# Reading a nanobody interface against an acyl-CoA dehydrogenase

The target is an acyl-CoA dehydrogenase from Actinomycetota, possibly just one domain of it: MTVRLMSDYGCDVPLWGATPEDLGLSDALVEELRDWRRFFEERCHWEDGWRGAGDAEHYASEGRRLRRWVQAEAGVPVELDL

The starting binder is a 123-residue nanobody: QVQLVETGGGLVQAGGSLRLSCAASGSVDFRYIFGWFRQAPGKEREFVATISSRGRYRYYADSVKGRFTISRDNGKNMVYLQMHSLKPEDTAIYYCAAGTSSQLEYERYVAYWGQGTQVTVSS

In silico complex, binder last:
Amino acid sequence: MTVRLMSDYGCDVPLWGATPEDLGLSDALVEELRDWRRFFEERCHWEDGWRGAGDAEHYASEGRRLRRWVQAEAGVPVELDL
Amino acid sequence: QVQLVETGGGLVQAGGSLRLSCAASGSVDFRYIFGWFRQAPGKEREFVATISSRGRYRYYADSVKGRFTISRDNGKNMVYLQMHSLKPEDTAIYYCAAGTSSQLEYERYVAYWGQGTQVTVSS
């Protein structure tokens, strides 16, 4: 099973290949994941890309932090797709 | 309110190819995640394929991997399932599915269903 951490437009939680419930993720982590996805949707325009200076870097940095957190709680490898 | 209409079903010989289309209308935009499910007579409806909003995530049931390709055209609100190397076991009603969950491979996360199109594969 490959769990992928990736934002996309419209998705509620940016986890693919498993549900937060199946992985036993804490509510705190799930909220952080939702915040990360929201940041992507609000700041990365569908056609124009990232809107603000430093947004892509912030998104990537948070993605790496959240990948580690999901792996720690779930006990399985997580692939980060920025 | 989203309406999904499947077309392209029909009768095809084993080894043949078929392309299913799903037209999405109503309150649809590029953010919807789409998928295909199928239901053979006497069996539970099963996941076939899913595609994320940008198309960067595509996932297939093991039974169709390598033979089926899901794609989408966001400009036309169309979703496609290209089927190759069809087998009698692929005979089923094929349903287009839509939702706003990355877990669309699970039926409980589907928000909207099409009415289905029949695919019959003769030996």

The site consists mostly of target loops. One stretch runs from Arg4 to Thr19 and includes the acidic Asp8, the aromatic Tyr9 and Trp16, and several exposed backbone groups. Trp46, Asp81 and the helical Phe40 lie nearby. The nanobody meets this surface with all three of its binding loops, CDR1, CDR2 and CDR3. Residues are numbered sequentially along each chain, with no antibody numbering scheme.

Every structure and outcome here is computed, and none has been checked by experiment. Each round alters the template, meaning the best design so far, and is judged against it.

## CDR2 and CDR3 around the target's Trp16

Round 1 changes the binder's tyrosine 57 to leucine, threonine 100 to proline and tyrosine 109 to threonine. The modelled interface deteriorates sharply. In the template, Tyr57 rests against the target's Arg4 and Trp16, Thr100 shares a backbone hydrogen bond with Asp12, and Tyr109 only grazes Glu21. The variant cannot be placed reliably, so its contacts are unknown. Leucine lacks a flat aromatic face and proline lacks a backbone NH, and either loss could matter.

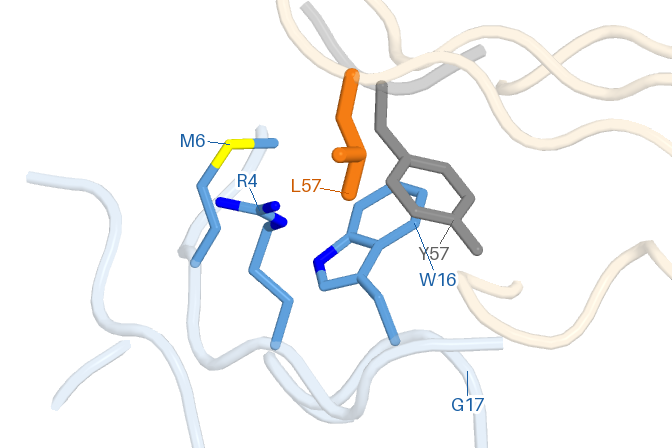
Tyrosine 57 to leucine near the target's Arg4, Met6 and Trp16, with the old side chain in gray, the new one in orange and target residues in blue. Here and below, any dashes link polar atoms that lie close in one sampled model; the discussion ignores those that don't recur across predictions.

In round 2, serine 102 goes to arginine and tyrosine 109 to tryptophan. This pair underperforms in silico, with no dependable binding position. The binder's Ser102 sits against the target's Trp16 and hydrogen-bonds to the backbone of Val13 and Leu15. A short hydroxyl suits such close quarters, where a long arginine probably struggles to fit, though the larger ring at 109 may contribute too.

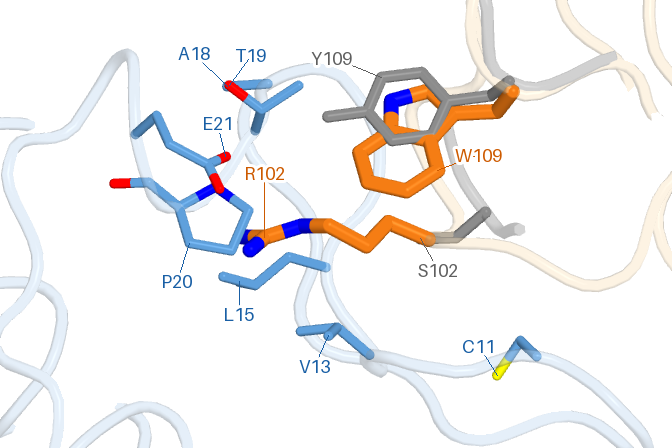
Serine 102 to arginine and tyrosine 109 to tryptophan, laid onto the earlier design's pose near the target's Val13, Leu15 and Glu21.

## The target's Asp8 and its neighbours

Round 3 takes isoleucine 33 to leucine, arginine 54 to histidine and tyrosine 109 to phenylalanine. Together they are expected to reduce affinity greatly, and the binder's placement becomes uncertain. The template's Ile33 touches the target's Cys11 and Trp16. Its Arg54 forms a salt bridge with Asp8, hydrogen-bonds to the Ser7 backbone and lies against Tyr9, Phe40 and Trp46. Histidine is shorter and mostly uncharged, so it seems unlikely to do all those jobs.

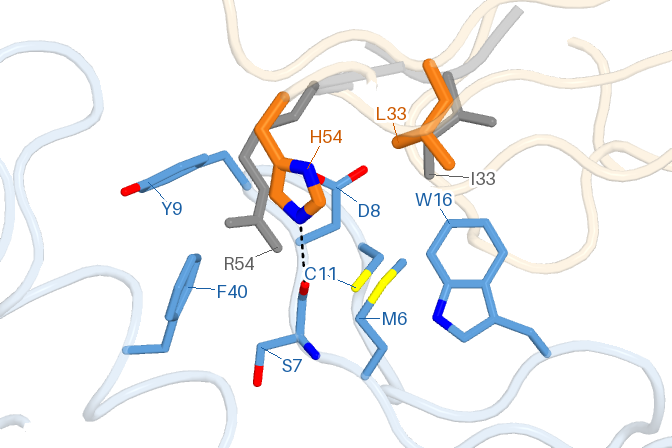
Arginine 54 to histidine and isoleucine 33 to leucine, with the target's Asp8, Tyr9, Cys11 and Trp16.

Round 4 substitutes arginine 54 to tyrosine and tyrosine 109 to threonine, and the modelled interface deteriorates. No trustworthy complex emerges. A tyrosine at binder position 54 might suit the target's nearby aromatic rings, but it cannot supply arginine's salt bridge to Asp8. That is a plausible cause, although the change at 109 is not tested separately.

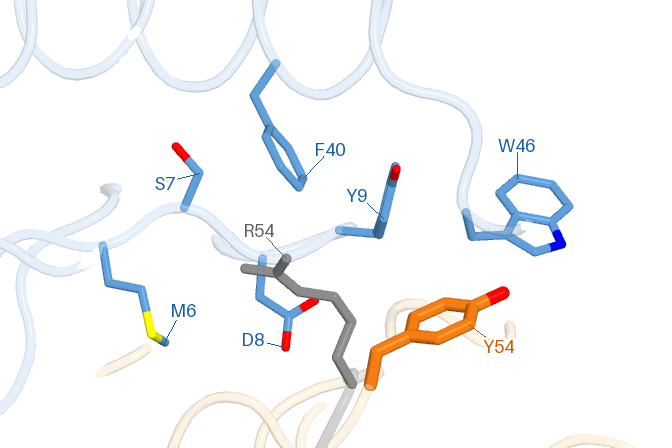
Arginine 54 to tyrosine among the target's Asp8, Tyr9, Phe40 and Trp46.

Next, round 5 combines arginine 56 to leucine, tyrosine 57 to threonine and threonine 100 to valine. The variant underperforms badly in silico and has no settled position. The binder's Arg56 normally lies along the target's Met6 and pairs with Asp81. Leucine keeps the hydrophobic character but loses the charge, while threonine at 57 offers Arg4 and Trp16 much less surface. Valine could in principle keep the backbone bond at 100, so the CDR2 changes are the likelier culprits.

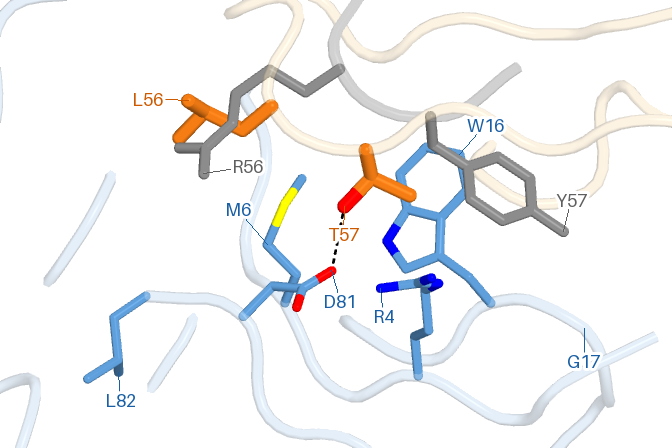
Arginine 56 to leucine and tyrosine 57 to threonine, beside the target's Arg4, Met6, Trp16 and Asp81.

Serine 52 to tyrosine and tyrosine 109 to glutamine make up round 6. They are expected to reduce affinity substantially. The binder's Ser52 hydrogen-bonds to the target's Asp8 while nestling against Trp16. The variant gives no reliable structure to inspect, but a large ring in this small space would probably push the partners apart.

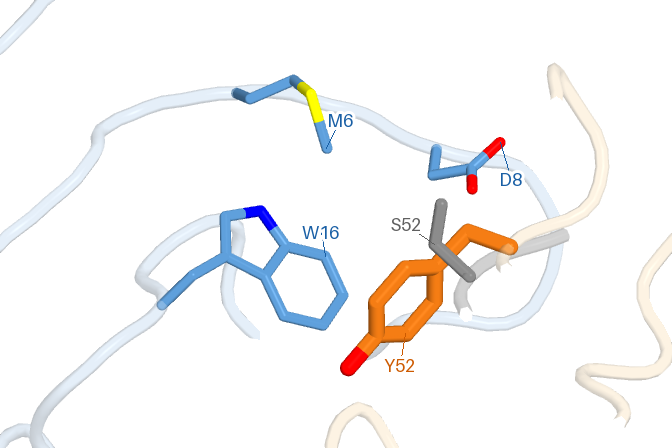
Serine 52 to tyrosine next to the target's Met6, Asp8 and Trp16.

## CDR1 and CDR2 along the target's Tyr9

Round 7 changes phenylalanine 30 to tyrosine, phenylalanine 34 to methionine and serine 53 to alanine. The modelled interface improves, and this variant becomes the template. The binder's Tyr30 keeps the aromatic contacts with the target's Tyr9 and Trp46, and position 34 has no lasting contact before or after. Ala53 gives up serine's hydrogen bond to the Tyr9 backbone and its packing with Asp8, but still touches Tyr9 and bonds to Asp8 through its own backbone.

Elsewhere, the binder's Arg31 trades packing against Gly10 for a backbone hydrogen bond with it, and Tyr106 loses contact with Thr19. The loops may be seating a little better, but no single substitution can take the credit.

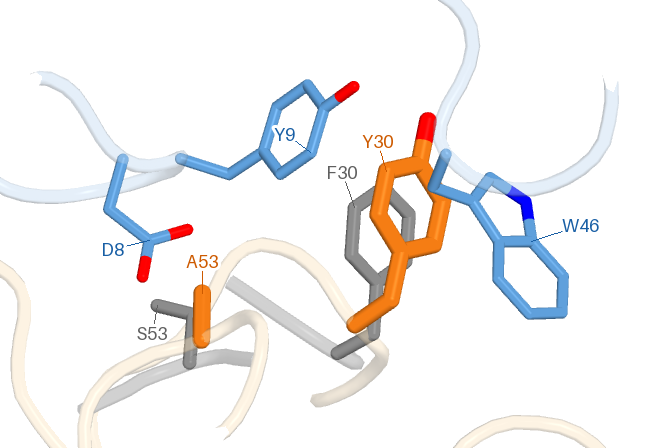
Serine 53 to alanine and phenylalanine 30 to tyrosine, with the target's Asp8, Tyr9 and Trp46.

In round 8, isoleucine 33 goes to leucine and serine 52 to methionine. The modelled interface deteriorates severely, leaving the binder without a clear position. Methionine removes the hydroxyl that bonds to the target's Asp8 and adds bulk beside Trp16, so crowding is again a reasonable guess. Leucine could also disturb the fit that Ile33 has with Cys11 and Trp16.

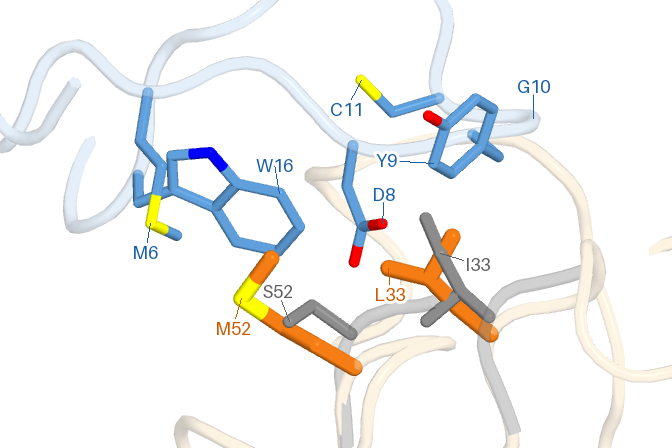
Serine 52 to methionine and isoleucine 33 to leucine near the target's Asp8, Cys11 and Trp16.

Round 9 brings arginine 54 to lysine, tyrosine 57 to proline and serine 101 to lysine. It underperforms by a wide margin in silico, and its binding geometry is unresolved. Lysine at 54 keeps the charge but lacks arginine's flat, branched tip, which suits bonding to the target's Ser7 and Asp8 together. Proline removes the ring that meets Arg4 and Trp16, and may distort CDR2. Lys101 adds bulk where serine only brushes Gly10. Any of these could be responsible.

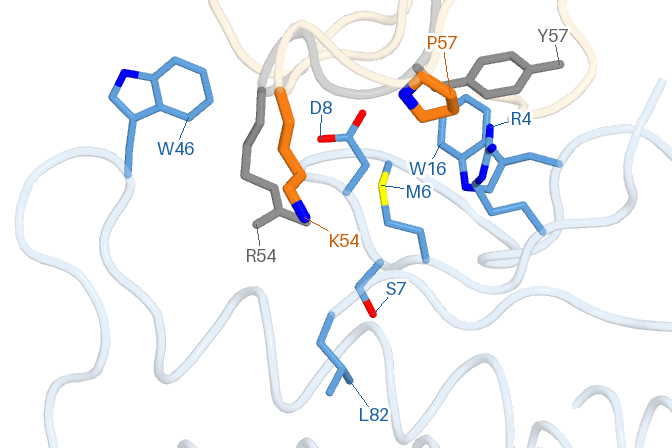
Arginine 54 to lysine and tyrosine 57 to proline, with the target's Arg4, Ser7, Asp8 and Trp16.

With tyrosine 30 to tryptophan, glycine 99 to asparagine and glutamine 103 to leucine, round 10 is expected to reduce affinity. The binder's Trp30 still meets the target's Tyr9 and Trp46, and Leu103 still meets Thr19. Asn99 loses glycine's faint contact with Gly10. So little changes that the contacts do not explain the decline, and the round 7 template stays.

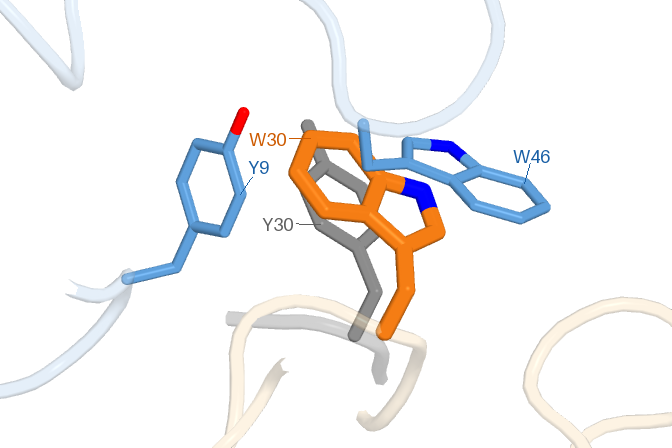
Tyrosine 30 to tryptophan beside the target's Tyr9 and Trp46.

## CDR3 and the aromatic patch

Round 11 changes leucine 104 to glycine, glutamate 105 to glutamine and arginine 108 to glutamate. It outperforms the template in silico and replaces it. None of these binder positions holds a steady contact with the target, before or after, and the backbone bond between Thr100 and the target's Asp12 disappears. The contacts do not account for the gain, which might come from altered flexibility or charge in CDR3.

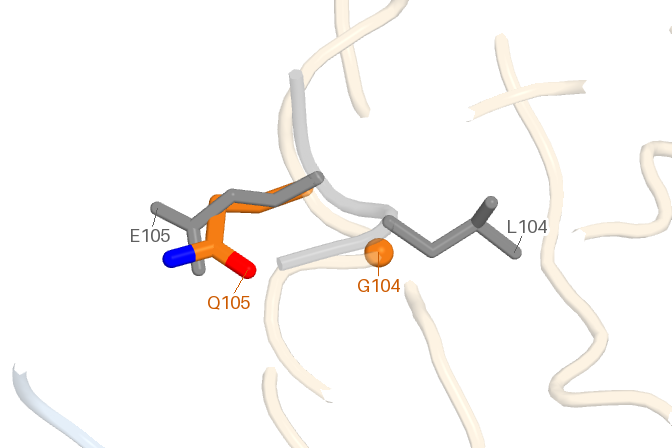
Leucine 104 to glycine and glutamate 105 to glutamine, with no target residue close enough to be drawn.

Round 12 tries tyrosine 30 to methionine, arginine 54 to asparagine and serine 102 to valine. The modelled interface deteriorates heavily, and no convincing complex forms. Methionine takes away the ring facing the target's Tyr9 and Trp46. Asparagine cannot make a salt bridge with Asp8, and valine has no hydroxyl for the Leu15 backbone. Each removes chemistry the template uses, so the blame cannot be divided.

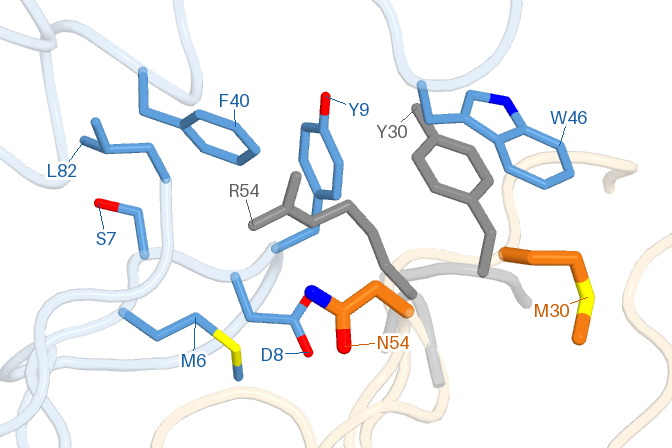
Arginine 54 to asparagine and tyrosine 30 to methionine, near the target's Asp8, Tyr9, Phe40 and Trp46.

In round 13, valine 110 goes to tyrosine and alanine 111 to histidine. The pair is expected to enhance affinity greatly and is carried into the template. Neither position has a persistent target contact in either design. However, the binder's Thr100 now rests against the target's Gly10 and Ser101 gains a backbone hydrogen bond to it, while Ile33 loses contact with Gly10 and Cys11. The larger residues may reshape the base of CDR3, bringing the loop closer to the target's backbone.

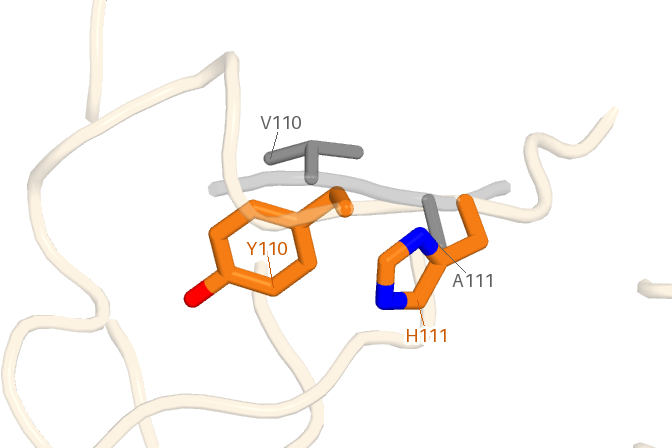
Valine 110 to tyrosine and alanine 111 to histidine, with no target residue near enough to show.

## From the target's Gly10 to Asp81

Round 14 combines arginine 31 to tyrosine, serine 52 to tryptophan and threonine 100 to serine. This variant underperforms drastically in silico and cannot be positioned with confidence. The binder's Arg31 bonds to the target's Gly10 through its backbone, which tyrosine could also do, and serine would trim Thr100's contact there. Trp52 is the strongest suspect because, like tyrosine and methionine before it, it puts bulk between Asp8 and Trp16.

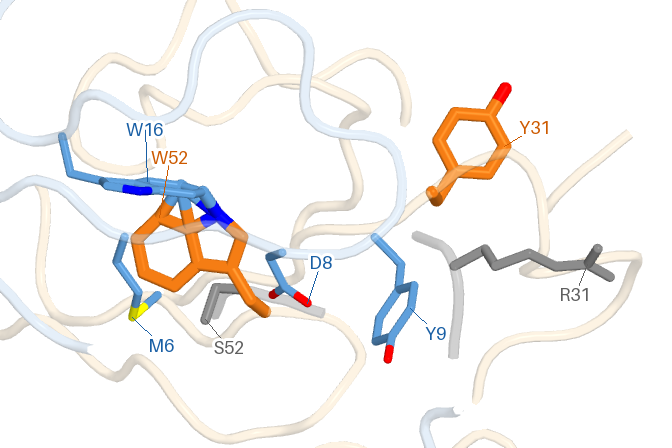
Serine 52 to tryptophan and arginine 31 to tyrosine, with the target's Asp8, Tyr9 and Trp16.

Tyrosine 30 to serine and tyrosine 57 to arginine follow in round 15. A large reduction in affinity is predicted, and the binder's location is again unclear. Serine is probably too small to cover the target's Tyr9 and Trp46. Arginine at 57 removes the ring beside Trp16 and places a positive charge near the target's Arg4, where it may be repelled.

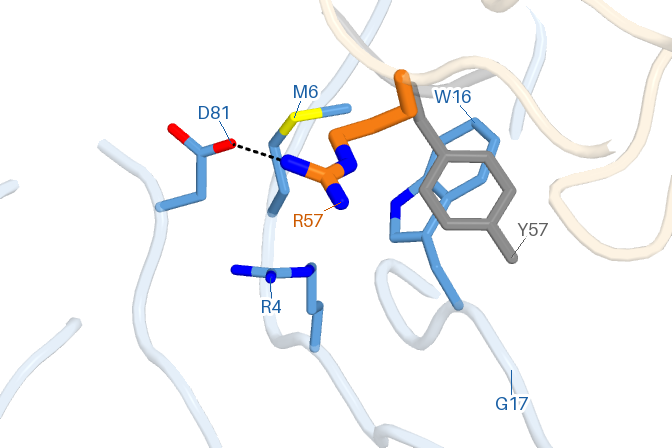
Tyrosine 57 to arginine near the target's Arg4, Met6, Trp16 and Asp81.

Round 16 changes tyrosine 30 to phenylalanine, arginine 56 to threonine and serine 101 to aspartate. The modelled interface deteriorates steeply. The binder's Phe30 keeps its contacts with the target's Tyr9 and Trp46. Thr56 retains the backbone bond to Arg4 but loses arginine's Met6 contact, Asp81 salt bridge and hydrogen bond to the Leu82 backbone.

Asp101 loses the backbone bond to Gly10 and merely skims the loop, near the like-charged Asp12. The binder's Arg31 and Thr100 also let go of Gly10, and Ala53 leaves Tyr9. These losses point to positions 56 and 101 more than to 30.

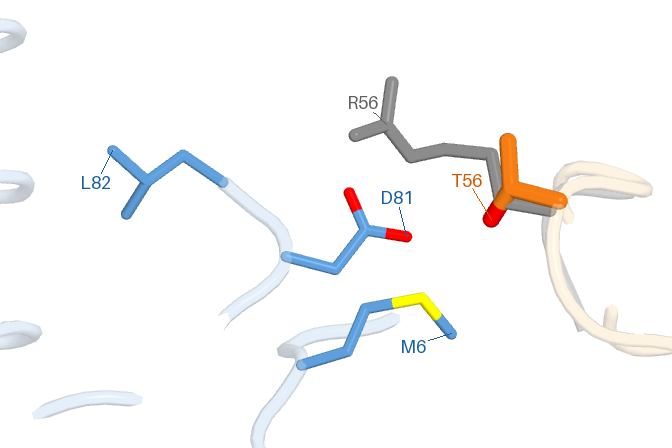
Arginine 56 to threonine beside the target's Met6, Asp81 and Leu82.

## What this target wants from a binder

The best design is the round 13 template, which carries the substitutions from rounds 7, 11 and 13. It far outperforms the starting nanobody in silico and has a confidently predicted interface.

Its sequence is: QVQLVETGGGLVQAGGSLRLSCAASGSVDYRYIMGWFRQAPGKEREFVATISARGRYRYYADSVKGRFTISRDNGKNMVYLQMHSLKPEDTAIYYCAAGTSSQGQYEEYYHYWGQGTQVTVSS

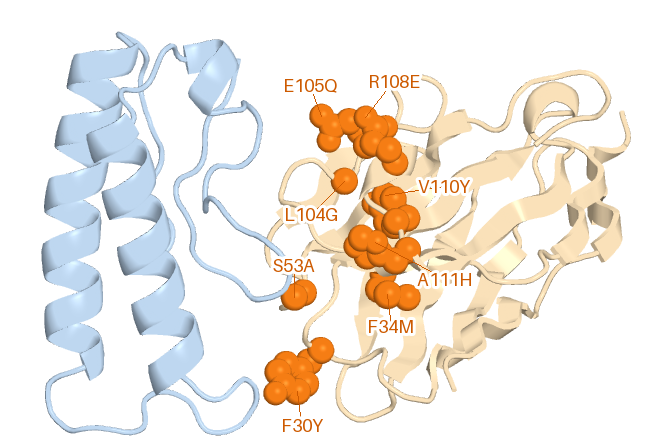
The whole final complex, with the target in pale blue, the binder in pale orange and side chains that differ from the start as orange spheres.

Substitutions always came in groups, so the lessons for single positions are inferences. The predictions favor a binder anchored by CDR2, with arginine at 54 for the target's Asp8 and at 56 for Asp81. They favor a small serine at 52, between Asp8 and Trp16, and aromatic rings at 57, against Arg4 and Trp16, and at 30, against Tyr9 and Trp46. Alanine serves at 53, where the hydrogen bond comes from the backbone.

The favored design also follows the target's exposed backbone. Binder residues 31, 100 and 101 gather around Gly10, while the polar Ser102 and Gln103 bond along Val13, Leu15 and Ala18. CDR3 positions outside the contact surface are worth varying, since two of the gains arise there.

The predictions argue against bulk at 52, replacing either CDR2 arginine, removing the ring at 30 or 57, placing a charge at 101, and giving up the small hydroxyl at 102.